# Swapping side chains on an antibody against a LuxR-type domain

The target is an HTH luxR-type domain-containing protein from Actinomycetota: MTATEGRVAELAASGMINRDIAAALFVSPKTVEVHLSRIYRKLGIRSRAELYQAMQSRKSELDMSRQTPDVSGRRRL

The starting antibody Fv, numbered sequentially along each chain, is: VH: EVQLQQSGPELVKPGASVKMSCKASGYDFTLYAINWVKQSHGKSLEWIGRIYPQFGIVFYNQKFKGKATLTVDKSSRTAHMELRSLTSADSALYFCVRGDRNSGDYFDYWGQGTTVTVSS VL: DILLTQSPAILSVSPGERVSFSCRASQSIGYELHWYQQRTNGSPRLVIKYASSLESGIPSRFSGSGSGTDFTLSINSVESEDIADYYCQQSRSTPPTFGGGTKLEIK

Structure prediction before any mutation:
Amino acid sequence: MTATEGRVAELAASGMINRDIAAALFVSPKTVEVHLSRIYRKLGIRSRAELYQAMQSRKSELDMSRQTPDVSGRRRL
Amino acid sequence: EVQLQQSGPELVKPGASVKMSCKASGYDFTLYAINWVKQSHGKSLEWIGRIYPQFGIVFYNQKFKGKATLTVDKSSRTAHMELRSLTSADSALYFCVRGDRNSGDYFDYWGQGTTVTVSS
Amino acid sequence: DILLTQSPAILSVSPGERVSFSCRASQSIGYELHWYQQRTNGSPRLVIKYASSLESGIPSRFSGSGSGTDFTLSINSVESEDIADYYCQQSRSTPPTFGGGTKLEIK
Repeated sequence: MTATEGRVAELAASGMINRDIAAALFVSPKTVEVHLSRIYRKLGIRSRAELYQAMQSRKSELDMSRQTPDVSGRRRL
Repeated sequence: EVQLQQSGPELVKPGASVKMSCKASGYDFTLYAINWVKQSHGKSLEWIGRIYPQFGIVFYNQKFKGKATLTVDKSSRTAHMELRSLTSADSALYFCVRGDRNSGDYFDYWGQGTTVTVSS
Repeated sequence: DILLTQSPAILSVSPGERVSFSCRASQSIGYELHWYQQRTNGSPRLVIKYASSLESGIPSRFSGSGSGTDFTLSINSVESEDIADYYCQQSRSTPPTFGGGTKLEIK
């Protein structure tokens, strides 16, 4: 997920409607729709109602990955 | 059960400010906008604006810019509205309301309202 | 802003009668019209969303219809608990706006 897609996903998951996301990011509502469609495909979901859960599941998988041993796992744990 | 509990009635003088509260319970506060609606004596309802609690982002009806200020305190699950430079035109019943999570198109839960009376 | 005009201002009917509430928009709003009930000293309560979808917990005697600019809320057999003010609200355009309301009275 790109940085722009990540920002749109955070705002959408916080209950922000597309028109307001567009205003907050200085883009058109159509641009927000395009980003959301890409995000939904990448997460395998169909709606923003599922988006919060999908992002929480993704965070849990990342947290588990950071706690497993590997050569790049020198992070704060 | 979803509840929006608003602060009690306010009697204030012209030129003063008032800050009212709206405490949410029964749902994840960070997932829904809180809208504010004014009901004047026997008049139709007017949308003031909404705030998205997660990041504190606010959208105002242009009519109420400079009059109303919306804020949230996530830790206490409380939204606030401050009205400044009060006049008799600001005397009304003010509701906090939750919008639909997905669309924000309709208002599914309403607080009990806070009455503001501006006396001269 | 989109203006919503509700008519009449007051409906006065006997128990068991059918009533209809009118809401007209100043421009097309598709199906983005919602209806609220407000009893005396109460808060508004969502009744109908998207012109015709009944909100959960609302009695089936309530129904909604219309699209574009002309919308109707109906109660097919009025009960005393239906005494209230009724408001329409559009969500097509920001700011969302409300009609001036229609008061339902029982004779």

All structures and outcomes here are computed rather than measured, so every statement about binding is a prediction.

## 1. What do VH R50H and D105E do to the starting design?

The pair is predicted to improve binding. In CDR-H2, VH R50 forms a salt bridge with target D20, and the smaller histidine holds the same residue through a hydrogen bond. VH 105, in CDR-H3, makes no steady contact as either acid. The contacts don't explain the gain, though they suggest D20 can accept more than one kind of partner. This design becomes the parent for the next step.

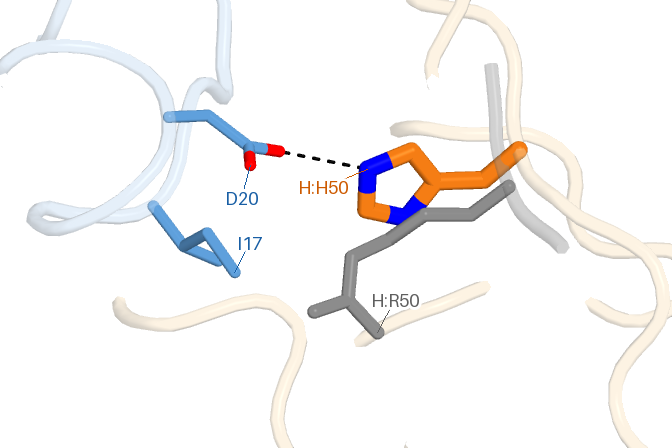
VH R50H beside target I17 and D20, with the old side chain in gray, the new one in orange and target residues in blue. The close-ups each come from a single predicted structure, whose polar contacts are dashed; the text counts only contacts that most of the models share.

## 2. How does the parent take VH Q54S with F59Y?

These CDR-H2 swaps are expected to hurt badly. In the parent, VH Q54 rests against target S14, while VH F59 lies across target M16, D20 and A23. Serine shortens the first side chain, and tyrosine adds a polar hydroxyl to the second. The variant has no reliable placement on the target, so either could be responsible. The parent stays.

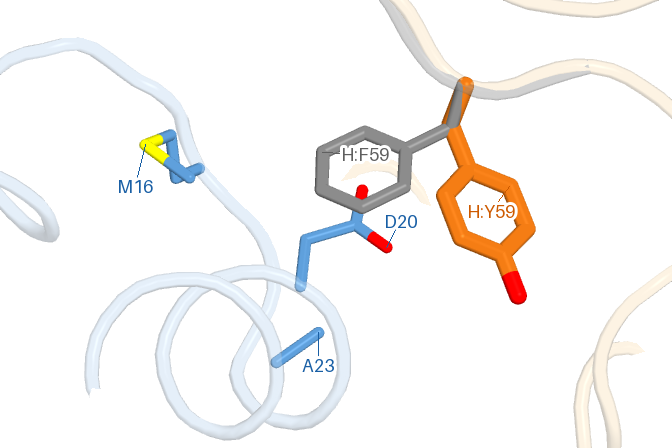
VH F59Y, laid onto the parent's pose, near target M16, D20 and A23.

## 3. What about VH L31V and N102D?

Together they are predicted to impair binding, and neither is kept. In CDR-H1, VH V31 still packs against target Y52, as leucine does. In CDR-H3, VH D102 retains the backbone hydrogen bond to target R48 but loses asparagine's packing against it. An acid near an arginine sounds attractive, yet no salt bridge appears. The lost packing may matter, as may the shorter valine.

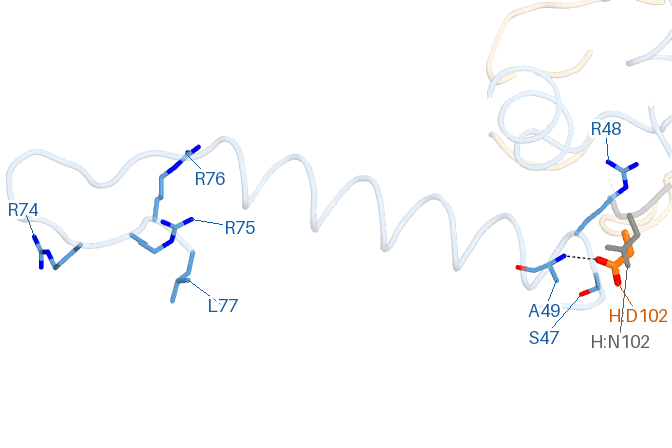
VH N102D with target S47, R48, A49 and R74 to L77.

## 4. What happens with VH N102L and VL R92W?

Binding is predicted to be severely impaired. The parent's VH N102 both packs and hydrogen-bonds with target R48, and VL R92, in CDR-L3, grazes target R19. The swaps put hydrophobic groups beside two charged residues, which may be a poor match, but the variant's position is too uncertain to tell. Both are dropped.

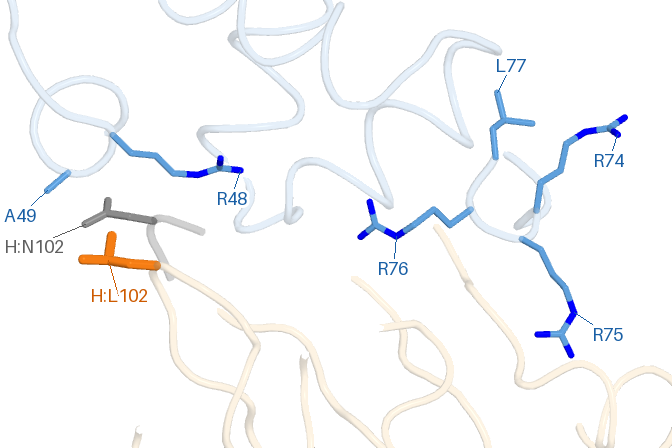
VH N102L with target R48, A49 and R74 to L77.

## 5. Where do VH Y52W and D100V lead?

This combination is expected to hurt a great deal, so the parent stands. VH D100, in CDR-H3, has no steady target contact, but VH Y52 in CDR-H2 has plenty. It packs against target G15, M16 and D20, and hydrogen-bonds to D20 and the backbone of I17. Tryptophan is larger and lacks the hydroxyl, making it the likelier culprit, although no dependable pose emerges to confirm that.

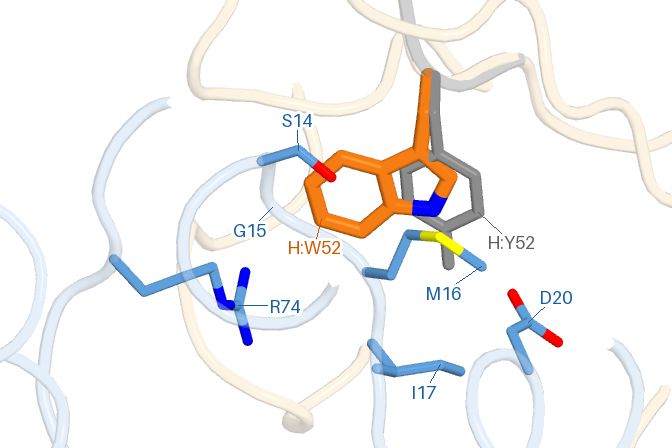
VH Y52W, laid onto the parent's pose, among target S14 to I17, D20 and R74.

## 6. How do VH L31I and Y52L fare?

They are predicted to impair binding sharply and are discarded. Isoleucine moves the branch point of the side chain that packs on target Y52. Leucine at VH 52 gives up both the ring and the hydroxyl that suit the target's G15 to D20 stretch. The variant cannot be placed with confidence, and the second swap is the more drastic chemically.

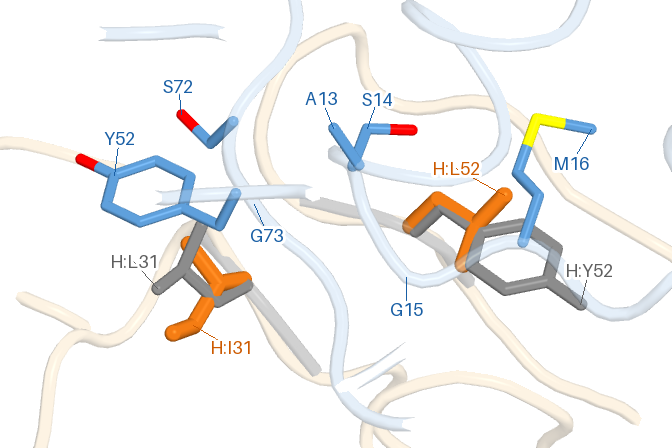
VH Y52L and L31I, laid onto the parent's pose, near target A13 to M16 and Y52.

## 7. What comes of VH S103I and G104L?

Both CDR-H3 swaps together are expected to hurt considerably. The parent's serine and glycine only brush target I17. Larger hydrophobic side chains could in principle pack against it, but no trustworthy complex results. The loop may lack room, or it may need glycine's backbone freedom. The small residues stay.

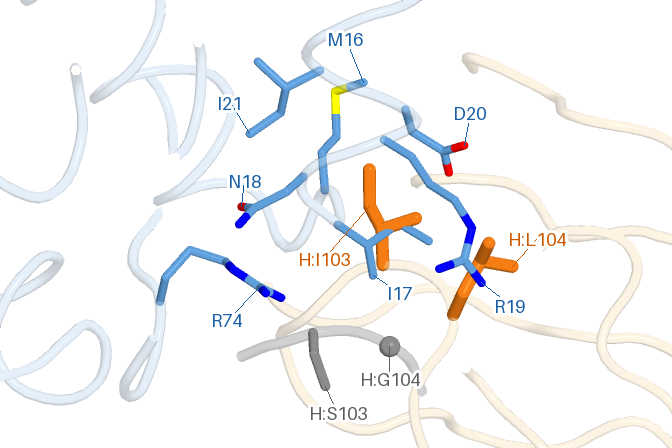
VH S103I and G104L, laid onto the parent's pose, beside target M16 to I21.

## 8. What is the effect of VH Q54F with VL R92A?

The prediction is that they impair binding. VH F54 packs on target S14 just as glutamine does, and VL A92 keeps a faint touch on target R19. With the same partners before and after, the contacts leave the decline unexplained. The parent is unchanged.

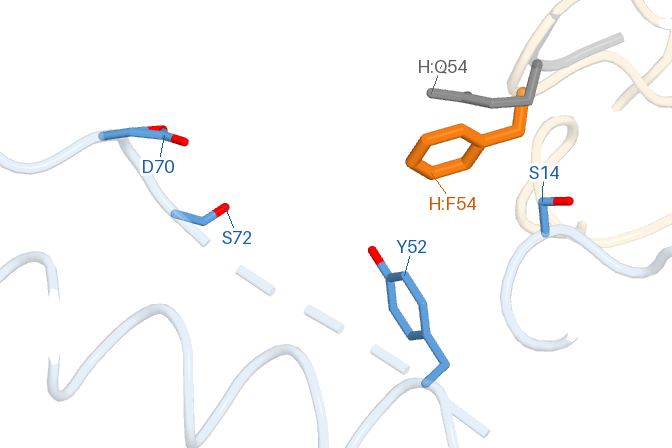
VH Q54F with target S14, Y52, D70 and S72.

## 9. What follows from VH Y32W and Y52D?

These are expected to hurt heavily, and neither carries forward. VH Y32, in CDR-H1, has no steady hold on the target. At VH 52, aspartate removes the packing ring and brings a negative charge near target D20, the tyrosine's hydrogen-bond partner. Repulsion is plausible, but the variant's placement is too doubtful to show it.

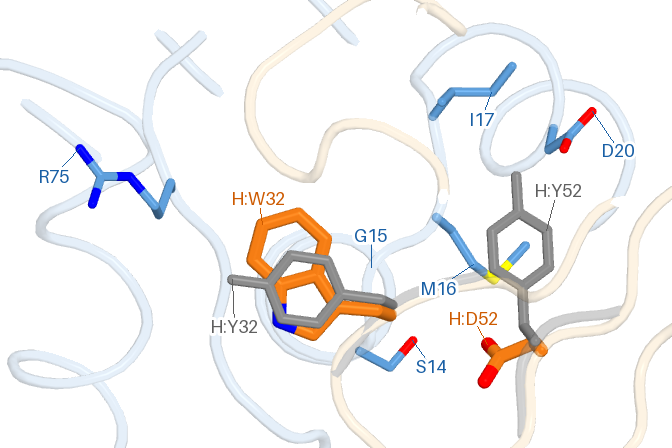
VH Y52D and Y32W, laid onto the parent's pose, near target S14 to I17, D20 and R75.

## 10. How does VH H50K work alongside Y52L?

Binding is predicted to be greatly impaired, leaving the parent in place. Both original residues hydrogen-bond to target D20. Lysine could pair with that acid, but leucine cannot, and no convincing pose is found. Replacing VH Y52 has now gone badly with tryptophan, leucine and aspartate. Each came with a second swap, yet the pattern suggests this site needs tyrosine's ring and hydroxyl together.

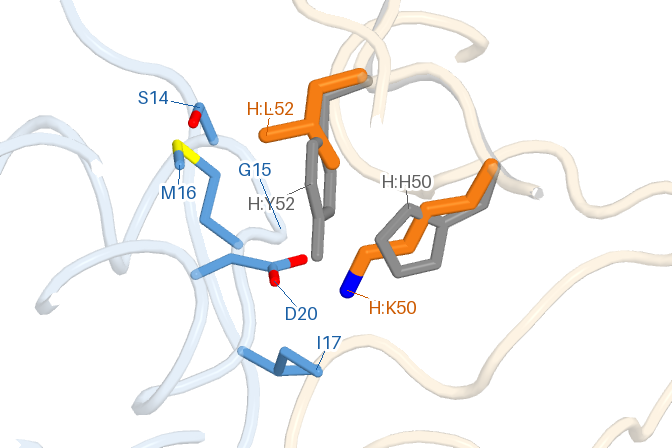
VH Y52L and H50K, laid onto the parent's pose, beside target S14 to I17 and D20.

## 11. What do VH D28I and H50R bring?

The pair is expected to help, and this design becomes the parent. Arginine returns to VH 50 and turns histidine's hydrogen bond back into a salt bridge with target D20, despite sitting near the like-charged target R19. VH 28, in CDR-H1, makes no steady contact before or after. The salt bridge is a tempting explanation, but step 1 gained while giving it up, so neither swap can take the credit alone.

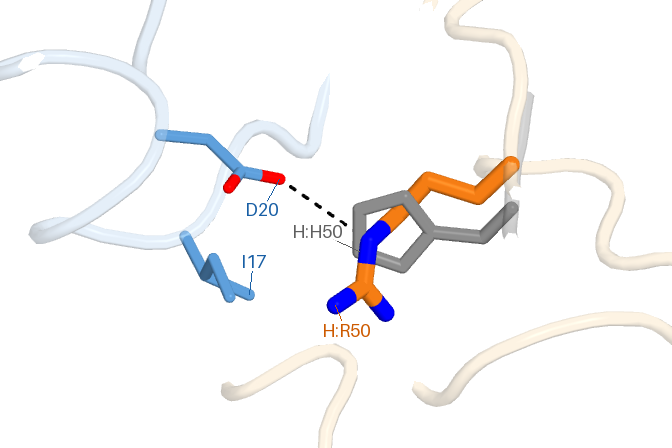
VH H50R beside target I17 and D20.

## 12. How does the new parent respond to VH L31E and F59H?

The swaps are predicted to impair binding severely and are set aside. Glutamate puts a charge where leucine packs against target Y52. Histidine offers a smaller, more polar ring to target M16, D20 and A23. Both changes could weaken nonpolar packing, though the variant settles into no clear pose.

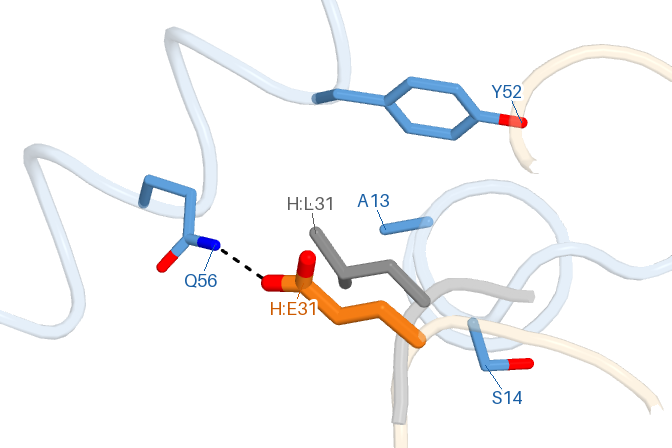
VH L31E with target A13, S14, Y52 and Q56.

## 13. What changes with VH T30H and R101Y?

This pairing is expected to hurt, so the parent remains. In CDR-H1, VH H30 adds a glancing touch on target Y52 to threonine's on target S14. In CDR-H3, VH R101 only skims target A13, G15, R48 and Y52, whereas tyrosine packs on A13, G15 and A49 and hydrogen-bonds to the backbones of A13 and Y52.

Elsewhere, however, VH F55 loses its packing on target E10, and VH F59 loses target M16. The local gain may come at the expense of CDR-H2's fit.

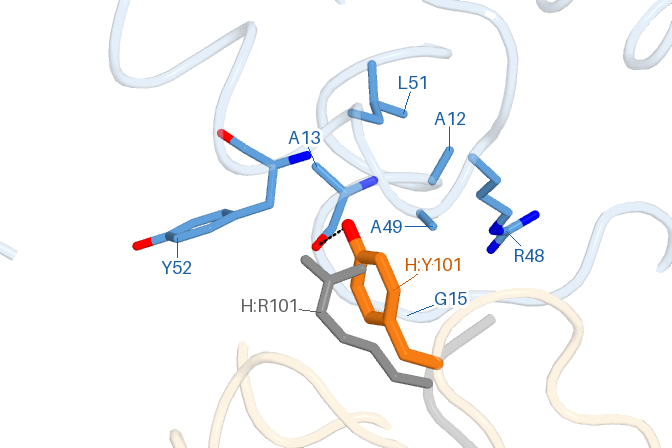
VH R101Y among target A12, A13, G15, R48, A49, L51 and Y52.

## 14. What is the result of VH T30R and F59L?

They are expected to hurt substantially. Arginine adds length and charge where threonine just grazes target S14. Leucine remains hydrophobic but cannot present phenylalanine's flat face to target M16, D20 and A23. Without a credible pose, the two effects cannot be separated. Neither swap is adopted.

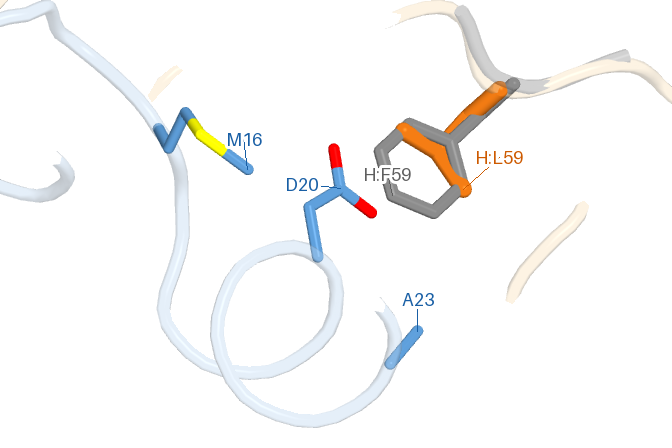
VH F59L near target M16, D20 and A23.

## 15. How do VH F55L and F59Y play out?

Binding is predicted to be strongly impaired, and the parent is retained. In CDR-H2, VH F55 packs on target E10, L11 and S14, while leucine merely brushes target R7 and L11. VH Y59 keeps target M16 and D20 and hydrogen-bonds to the D20 backbone, but loses A23. VH N102 also gains a hydrogen bond to the backbone of target R48. The lost packing seems to outweigh both new bonds.

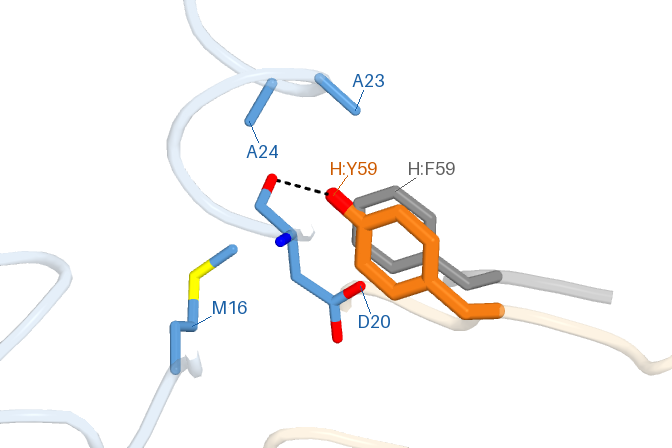
VH F59Y with target M16, D20, A23 and A24.

## 16. What do VH E105M and VL S91A do?

Together they are predicted to improve binding, and both are kept. VH 105 trades glutamate's light touch on target R19 for methionine's on target I17. In CDR-L3, VL A91 preserves serine's hydrogen bond to target R19, which comes from the backbone and needs no hydroxyl.

The larger changes involve neighbors in CDR-H3. VH R101 now packs on target G15 and hydrogen-bonds through its backbone to target R48, as VH N102 loses its own such bond. The backbone of VH S103 gains a bond to target R19. The swaps may let the loop seat better, though their separate roles are unknown.

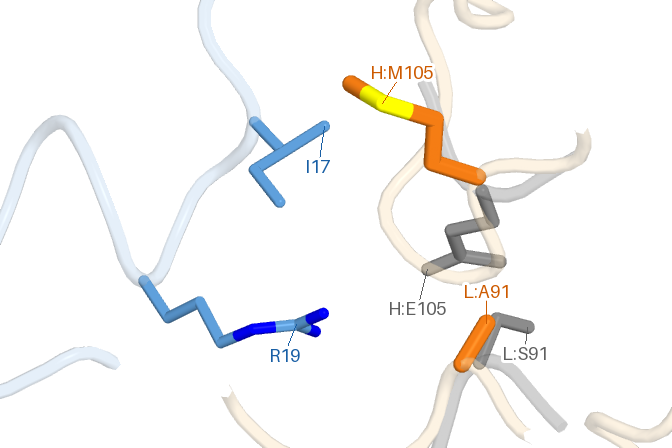
VL S91A and VH E105M beside target I17 and R19.

## What does this target want from a binder?

The best design is the one from step 16, predicted to bind far better than the start, with a confidently modeled interface. Its net changes are VH D28I, VH D105M and VL S91A: VH: EVQLQQSGPELVKPGASVKMSCKASGYIFTLYAINWVKQSHGKSLEWIGRIYPQFGIVFYNQKFKGKATLTVDKSSRTAHMELRSLTSADSALYFCVRGDRNSGMYFDYWGQGTTVTVSS VL: DILLTQSPAILSVSPGERVSFSCRASQSIGYELHWYQQRTNGSPRLVIKYASSLESGIPSRFSGSGSGTDFTLSINSVESEDIADYYCQQARSTPPTFGGGTKLEIK

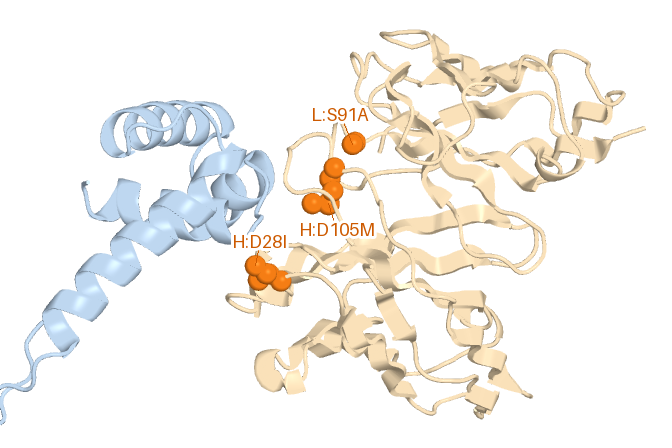
The whole final complex, with the target in pale blue, the binder in pale orange and side chains that differ from the start as orange spheres.

The predictions favor leaving the CDR-H2 core intact. That means tyrosine at VH 52 to cover target G15 and M16 and hydrogen-bond to D20, plus a partner for D20 at VH 50, where arginine and histidine both appear in improved designs. Phenylalanine suits VH 55, against target E10, L11 and S14, and VH 59, against target M16, D20 and A23. Around them, VH I57 packs on target M16, VH Q54 on target S14 and VH L31 on target Y52.

The target's arginines are held mostly by binder backbone. Target R19 bonds to the backbones of VH S103, VL A91 and VL R92, and also to VL T94. VH R101 engages target R48 through its backbone while contacting target A13 and G15.

Because every step paired two swaps, the cautions are inferences. The predictions argue against replacing the CDR-H2 aromatics, putting bulky hydrophobic residues at VH 102 to 104, or adding contacts at the cost of existing packing. They favor exploring peripheral positions such as VH 28, VH 105 and VL 91, where the best design carries nonpolar side chains.